Substitutions in a nanobody against a Nocardioides WXG100 protein

The starting design is a nanobody lying across the helices of a WXG100 family type VII secretion target from Nocardioides, touching them with both its CDR loops and its framework. All structures and outcomes here come from computation, with nothing measured at the bench.

Target: MTVNLTHDSMRRAIAALAKASHQLAEDSARADLRVTAFLDSGWSGVAAERFDEAWQEWKTAAEQVQDGLTSMSELVKAAHADLVHQDDESQRRLDSLAQRLVDRLG

Starting nanobody: QVQLQESGGGLVQAGGSLRLSCAASGSSISSYRATWYRQAPGKQREWVATMITDINIHYASSVEGRFTLSRDNAKNTVYLQMNSLKPEDTAVYYCNLSRNGRGYWGQGTQVTVSS

Modelled complex:
Amino acid sequence: MTVNLTHDSMRRAIAALAKASHQLAEDSARADLRVTAFLDSGWSGVAAERFDEAWQEWKTAAEQVQDGLTSMSELVKAAHADLVHQDDESQRRLDSLAQRLVDRLG
Amino acid sequence: QVQLQESGGGLVQAGGSLRLSCAASGSSISSYRATWYRQAPGKQREWVATMITDINIHYASSVEGRFTLSRDNAKNTVYLQMNSLKPEDTAVYYCNLSRNGRGYWGQGTQVTVSS
């Protein structure tokens, strides 16, 4: 039971991280289209330059978050694969012990 | 400064394939995030796909499984391989390269998918 809940939780975490990274990539791209169109609409001066700088900083941070979400998803995938391997080994050991016990009794 | 030139668009029948190219000059593409957008007649420009790194690529749900984003750093070119094309894919396709929040745009290439 506990091992099954861990597998399910890891699979859900992998999916959630991938979905979050994907959604941020899409939302960032859509927002950038709107912001760029706004900046190209003839708005100019110090306020427009400051907004453009703030927007560039936001995009840089969003790119870093996207990278982090992908890295976290890859780490959880690796941990999940290790857990699956350990579970398979444990089951094979239990099956072997059970067969040896049956052989001695029977 | 980075300059982009898209190519590879054209007329193709539904079910066909096209490979779009986005050739860059003035800087190596390896340091940039690459994004394709498209704009169909009468619609707002929409996101198609983004390559953040060679192993970190995202696609819009409408194209996933059919389109593949890749790049060739030696040719300084980003590619969008478009398979199983549908009339709904008809649009002008735009390439965007972005680094440190600054982006560069090409002028677009027309893709027309006939039924």

Numbering runs sequentially along each chain, without an antibody scheme. The binder's framework residues Tyr37 and Arg45 rest on target Leu33, and its Trp47 covers target Glu26 and Ala29. In CDR1, Arg33 forms salt bridges with target Glu63 and Asp67. In CDR2, Ile52, Asn56 and His58 meet target Gln66, Thr70 and Ser21 respectively. In CDR3, the Gly101 backbone hydrogen-bonds to target Lys59.

Trial 1, R33F+S98N+N100I, is predicted to bind more weakly than the start. The variant has no reliable placement. Phenylalanine cannot replace the binder's Arg33 salt bridges, a plausible cost, though the two CDR3 substitutions may contribute.

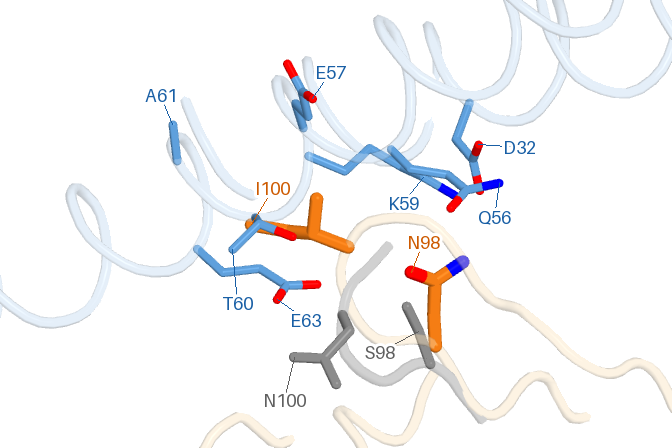
S98N and N100I overlaid on the earlier pose near target Thr60 and Glu63, with old side chains gray, new ones orange and target residues blue. Only one of the repeated predictions is pictured each time, with dashes for its possible hydrogen bonds; some don't hold up in repeat predictions, and the text doesn't count them.

Trial 2, Y59L+S98Q, is predicted to bind more tightly and becomes the best design so far. Binder Ser98 only grazes target Glu63, whereas the longer glutamine lies against it and makes a hydrogen bond. That is the likelier source of the gain, since CDR2 position 59 just brushes target His22 either way.

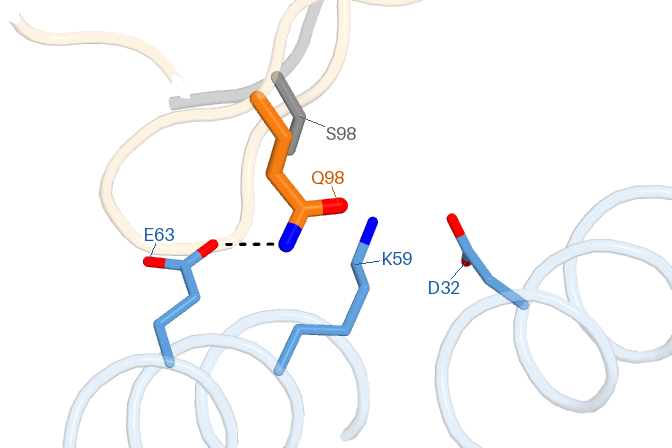
S98Q beside target Lys59 and Glu63.

In trial 3, Q98S+G103D, the nanobody is predicted to bind far more weakly than the best design so far. It gives up the glutamine touching target Glu63 and adds a charge at a CDR3 position with no lasting contact. Without a dependable pose, the two effects cannot be separated.

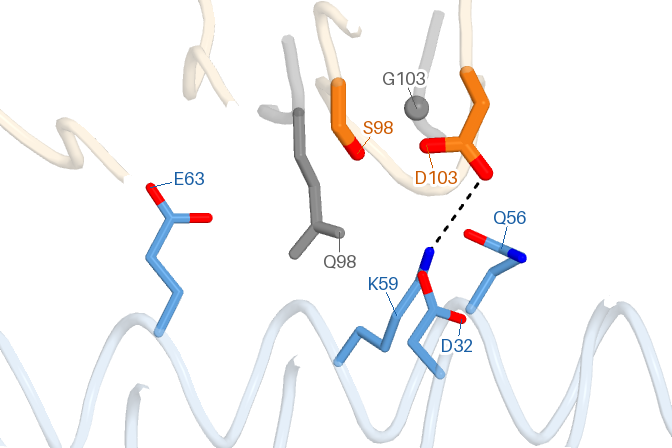
Q98S and G103D near target Asp32, Lys59 and Glu63.

Trial 4, I55T+Q98S+G103D, is predicted to bind more weakly. Binder Asp103 pairs with target Lys59 and bonds to target Thr36, but sits near the like-charged target Asp32. CDR2 position 55 leaves target Glu74, and CDR3 loses hydrogen bonds to target Thr60 and Glu63. Only I55T distinguishes this from trial 3, so it appears to soften the loss.

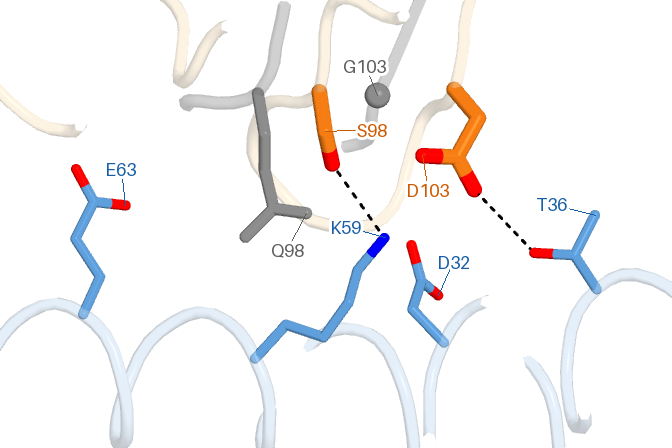
Q98S and G103D among target Asp32, Thr36, Lys59 and Glu63.

With H58R+L59I+N100Y, trial 5 is predicted to bind much more weakly, and no clear pose emerges. Binder His58 nestles against target Ser21, His22 and Ala25, hydrogen-bonding to the first two. A long, charged arginine may fit poorly where that compact ring sits.

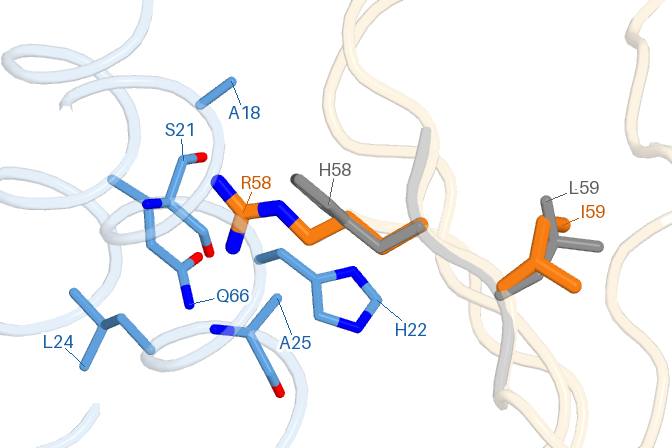
H58R and L59I overlaid on the earlier pose near target Ser21 and His22.

Trial 6, R33N+I55Y+H58L, is also predicted to bind far more weakly. Its placement is uncertain, but it alters three contacting side chains together. Asparagine cannot keep the salt bridge to target Asp67, and leucine lacks histidine's hydrogen-bonding nitrogens.

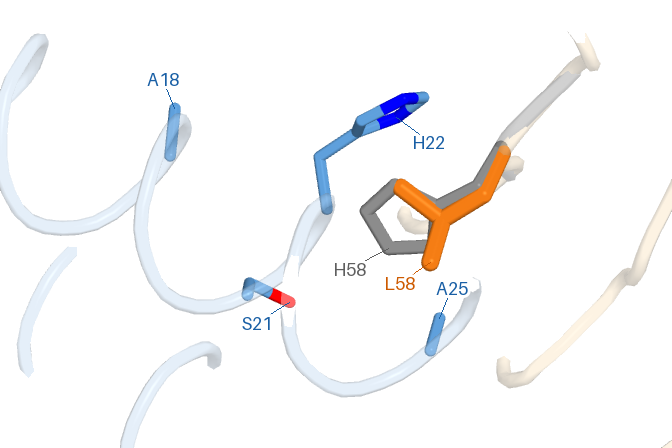
H58L overlaid on the earlier pose near target Ser21, His22 and Ala25.

Trial 7 introduces N56D+R99V+R102F and is predicted to bind much more weakly, with no settled pose. Binder Asn56 had bonded to target Thr70, while the two CDR3 arginines made little contact. All three substitutions make the binder more negative, which may suit this acidic surface poorly.

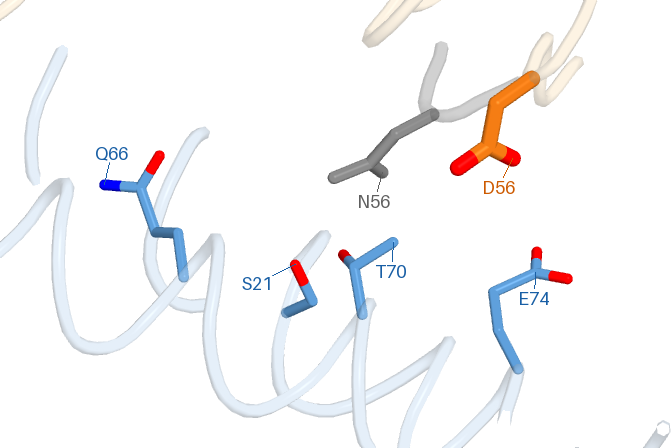
N56D near target Ser21, Thr70 and Glu74.

Trial 8, R33H+I55T+Q98S, is predicted to bind more tightly and is carried forward. Binder His33 trades the salt bridge with target Asp67 for a hydrogen bond and rests on target Glu63 and Gln66. Binder Ser98 now bonds to target Glu63, although Thr55 loses the contact with target Glu74. Elsewhere, binder Thr50 reaches target Ala25 and binder Asn56 bonds to target Ser21. Perhaps the shorter histidine lets neighbouring loops settle closer, but its effect is not isolated.

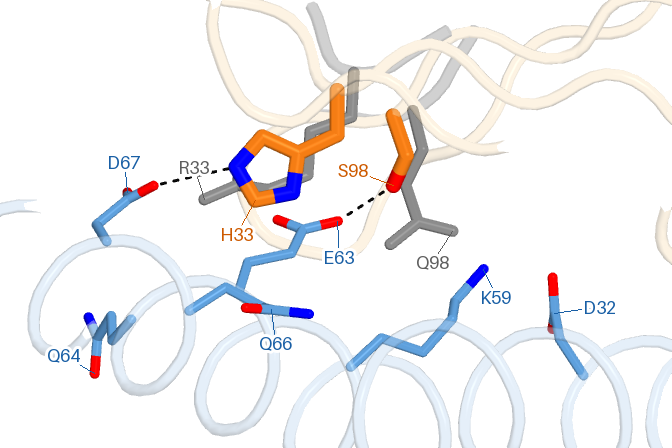
R33H and Q98S beside target Glu63, Gln66 and Asp67.

In trial 9, T50F+H58S+S98R, the design is predicted to bind more weakly. The nanobody shifts, putting its Phe50 on target Lys59 and Thr60 and its Arg98 into salt bridges with target Asp40 and Asp52. These apparently do not repay the loss of the original CDR2 contacts.

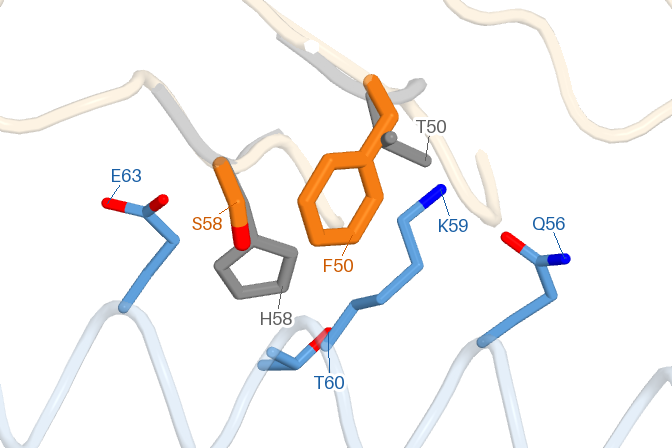
T50F and H58S near target Lys59 and Thr60, with the old binder overlaid on the variant's pose.

Trial 10, S28P+T53S+G103D, is predicted to bind more tightly and becomes the best design so far. Binder Asp103 forms a salt bridge with target Lys59, despite target Asp32 nearby, and binder Thr55 gains a hydrogen bond to target Glu74. Some packing on target Gln66 and Ala25 is lost. The binder's Pro28 and Ser53 make little or no contact, so any effect is probably through loop shape. Given trials 3 and 4, the value of Asp103 seems to depend on its surroundings.

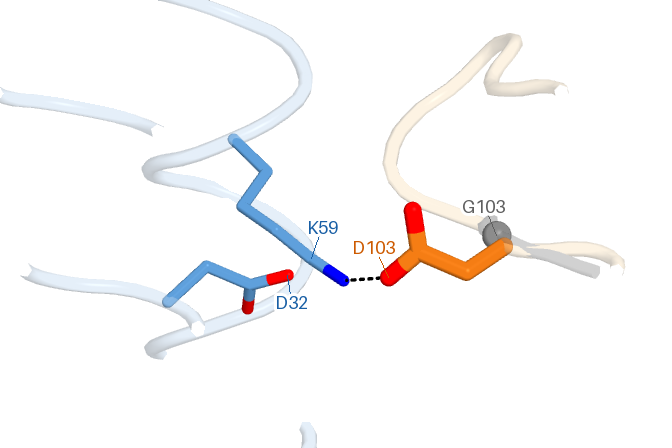
G103D beside target Asp32 and Lys59.

Trial 11, L59A+S98R+N100R, is predicted to bind far more weakly. The binder docks differently, with its Arg98 pairing with target Asp32 and its Arg100 with target Glu49. Both positions give up their bonds to target Glu63, suggesting that added arginines can draw CDR3 toward competing acidic patches.

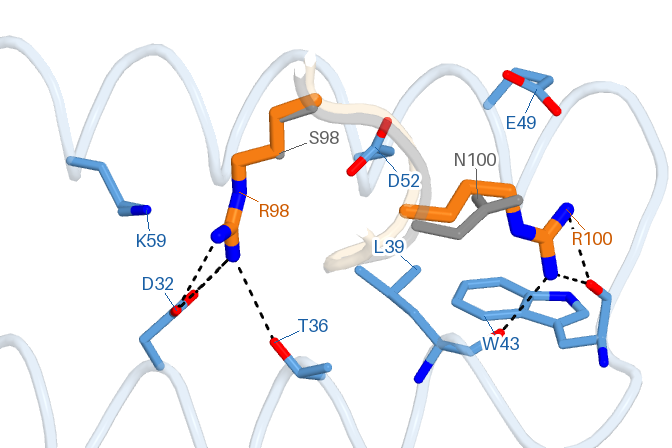
S98R and N100R near target Asp32 and Glu49, with the old binder overlaid on the variant's pose.

With T55R+N100F+G101S, trial 12 is predicted to bind much more weakly. Binder position 55 loses target Glu74, and the CDR3 backbone lets go of target Lys59, Thr60 and Glu63. In the altered pose, binder Phe100 lies on target Leu39 and binder Ser101 bonds to target Asp40, seemingly a poor exchange.

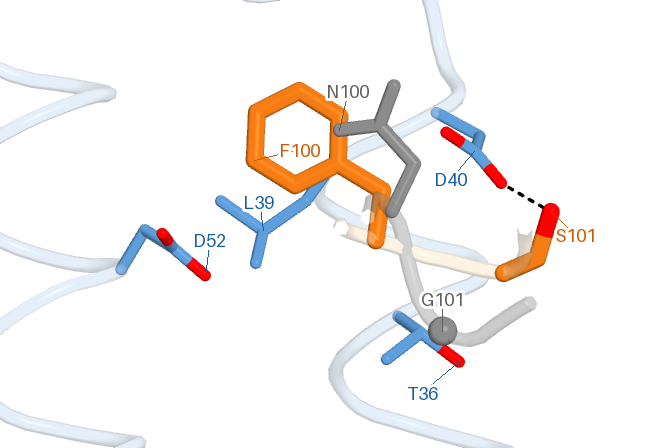
N100F and G101S near target Leu39 and Asp40, with the old binder overlaid on the variant's pose.

Trial 13, L59F+N100G+G101S, is predicted to bind far more weakly and cannot be placed with confidence. Binder Asn100 and Gly101 bond through their backbone, so even small replacements may hurt by changing the turn's preferred shape.

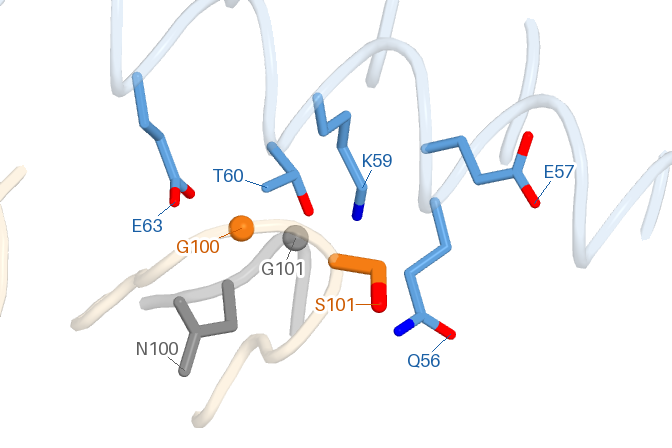
N100G and G101S overlaid on the earlier pose near target Lys59, Thr60 and Glu63.

Trial 14 makes S53I+S98Y+R102F and is predicted to bind much more weakly. No trustworthy pose explains why. Binder Ser53 and Arg102 hardly touch the target, while a bulky ring replacing binder Ser98 could disturb its bond to target Glu63.

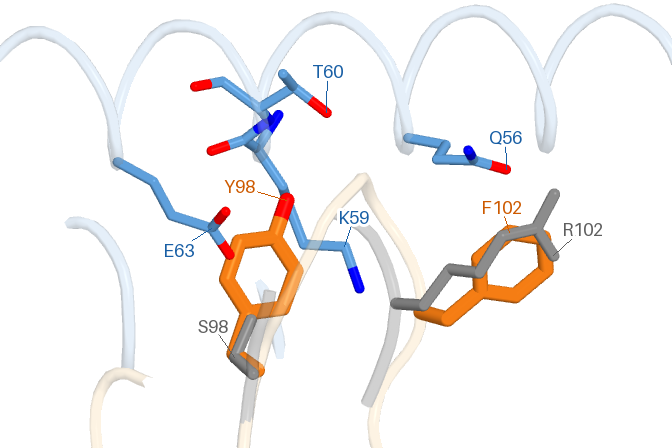
S98Y and R102F overlaid on the earlier pose near target Gln56 and Glu63.

In trial 15, H33Y+L59Y+G101Y, the nanobody is predicted to bind far more weakly. It relocates, with its Tyr33 on target Lys19, His22 and Gln23 and its Tyr101 bonding to target Asp27. The larger rings may not fit the original site around target Glu63.

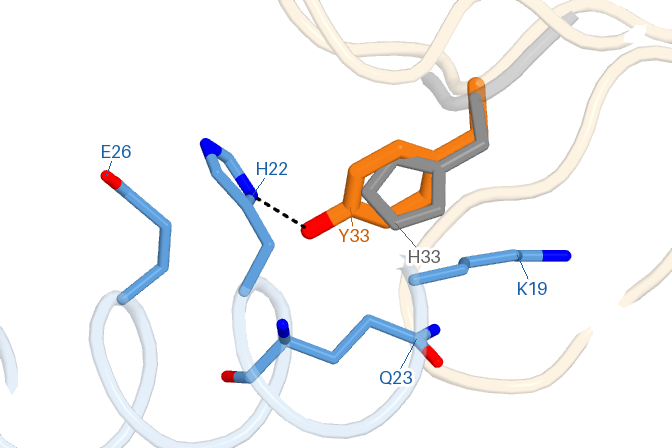
H33Y near target Lys19, His22 and Gln23, with the old binder overlaid on the variant's pose.

Trial 16, S98Y+G101H, is predicted to bind much more weakly. Both new side chains find partners, Tyr98 lying on target Lys59 and Glu63 and His101 bonding to target Glu57 and Thr60. However, binder position 101 loses its backbone bonds to target Lys59 and Glu63, as does binder Asn100 to target Thr60. The close backbone fit seems worth more than the added side-chain contacts.

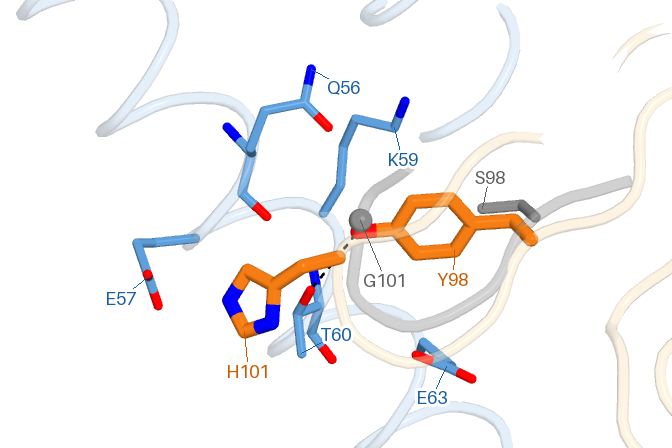
S98Y and G101H among target Glu57, Lys59, Thr60 and Glu63.

Trial 17, I52K+N100Q, is predicted to bind far more weakly, leaving the pose unresolved. Binder Ile52 sits against target Gln66, where lysine might bury a charge, and the glutamine could also unsettle CDR3.

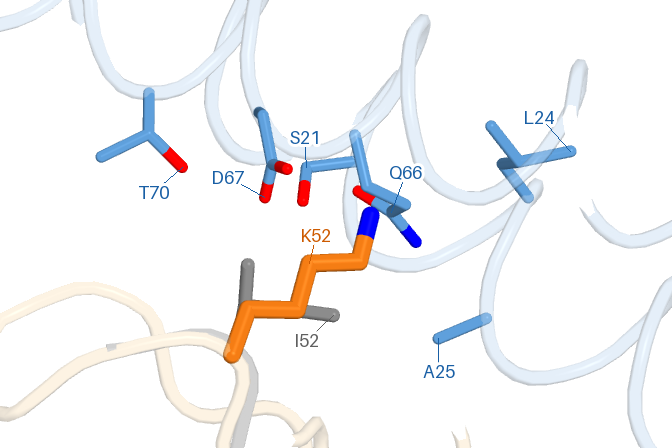
I52K overlaid on the earlier pose near target Gln66 and Thr70.

With N100F+G101F, trial 18 is predicted to bind much more weakly and finds no convincing placement. Adjacent phenylalanines probably obstruct the close approach of the CDR3 backbone to the target helix.

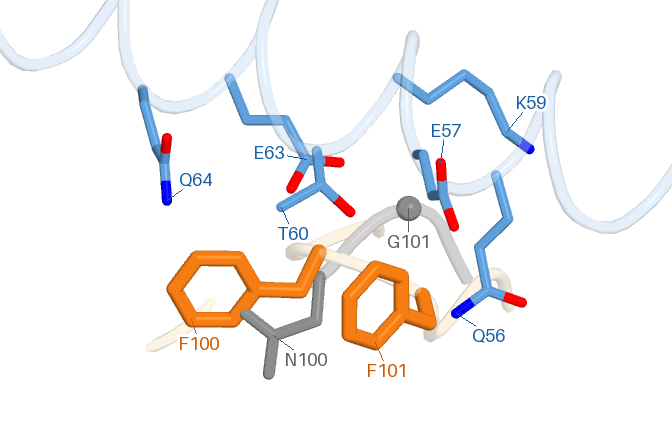
N100F and G101F overlaid on the earlier pose near target Thr60 and Glu63.

Trial 19, T50D+H58R+G101Q, is predicted to bind far more weakly, again without a reliable pose. It puts a charge beside the nonpolar target Ala25 and replaces the binder's well-connected His58 and Gly101, any of which could be responsible.

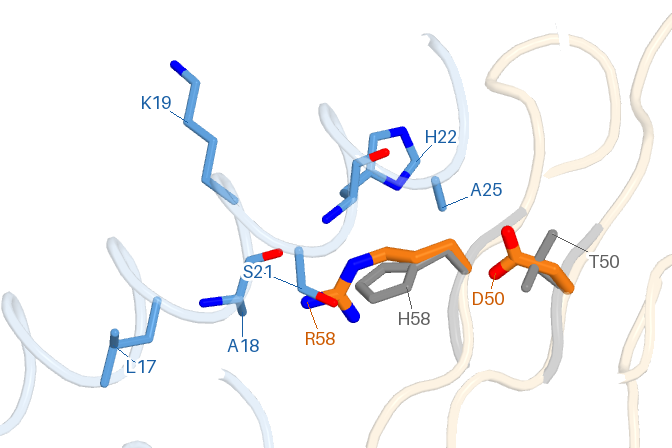
T50D and H58R overlaid on the earlier pose near target Ser21, His22 and Ala25.

The best design overall comes from trial 10 and carries S28P+R33H+T53S+I55T+Y59L+G103D relative to the start. It is predicted to bind far more tightly than the starting nanobody, with a confidently modelled interface.

Final nanobody: QVQLQESGGGLVQAGGSLRLSCAASGSPISSYHATWYRQAPGKQREWVATMISDTNIHLASSVEGRFTLSRDNAKNTVYLQMNSLKPEDTAVYYCNLSRNGRDYWGQGTQVTVSS

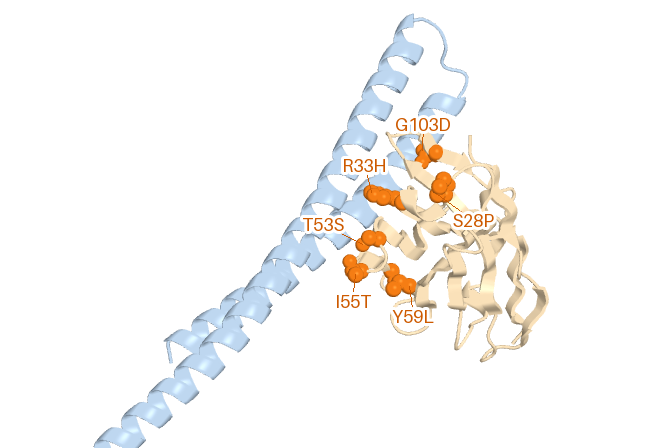
The whole final complex, with the target pale blue, the binder pale orange and side chains that differ from the start as orange spheres.

For this target, the predictions favor compact, mostly polar side chains that let the loops lie close to the helices, though the substitutions came in groups and individual preferences are inferred. On the binder, that means His33 against target Glu63 and Asp67, His58 against target Ser21 and His22, and Thr55 and Asn56 hydrogen-bonding to target Glu74 and Thr70. The binder's Ile52, Tyr37, Arg45 and Trp47 supply packing. In CDR3, they favor serine or glutamine at 98 to bond with target Glu63, an intact Asn100 and Gly101 backbone fit, and, in the final background, Asp103 facing target Lys59. They disfavor aromatic rings or arginine at binder position 98 and any tested replacement of the binder's His58, Asn100 or Gly101, even when new contacts appear.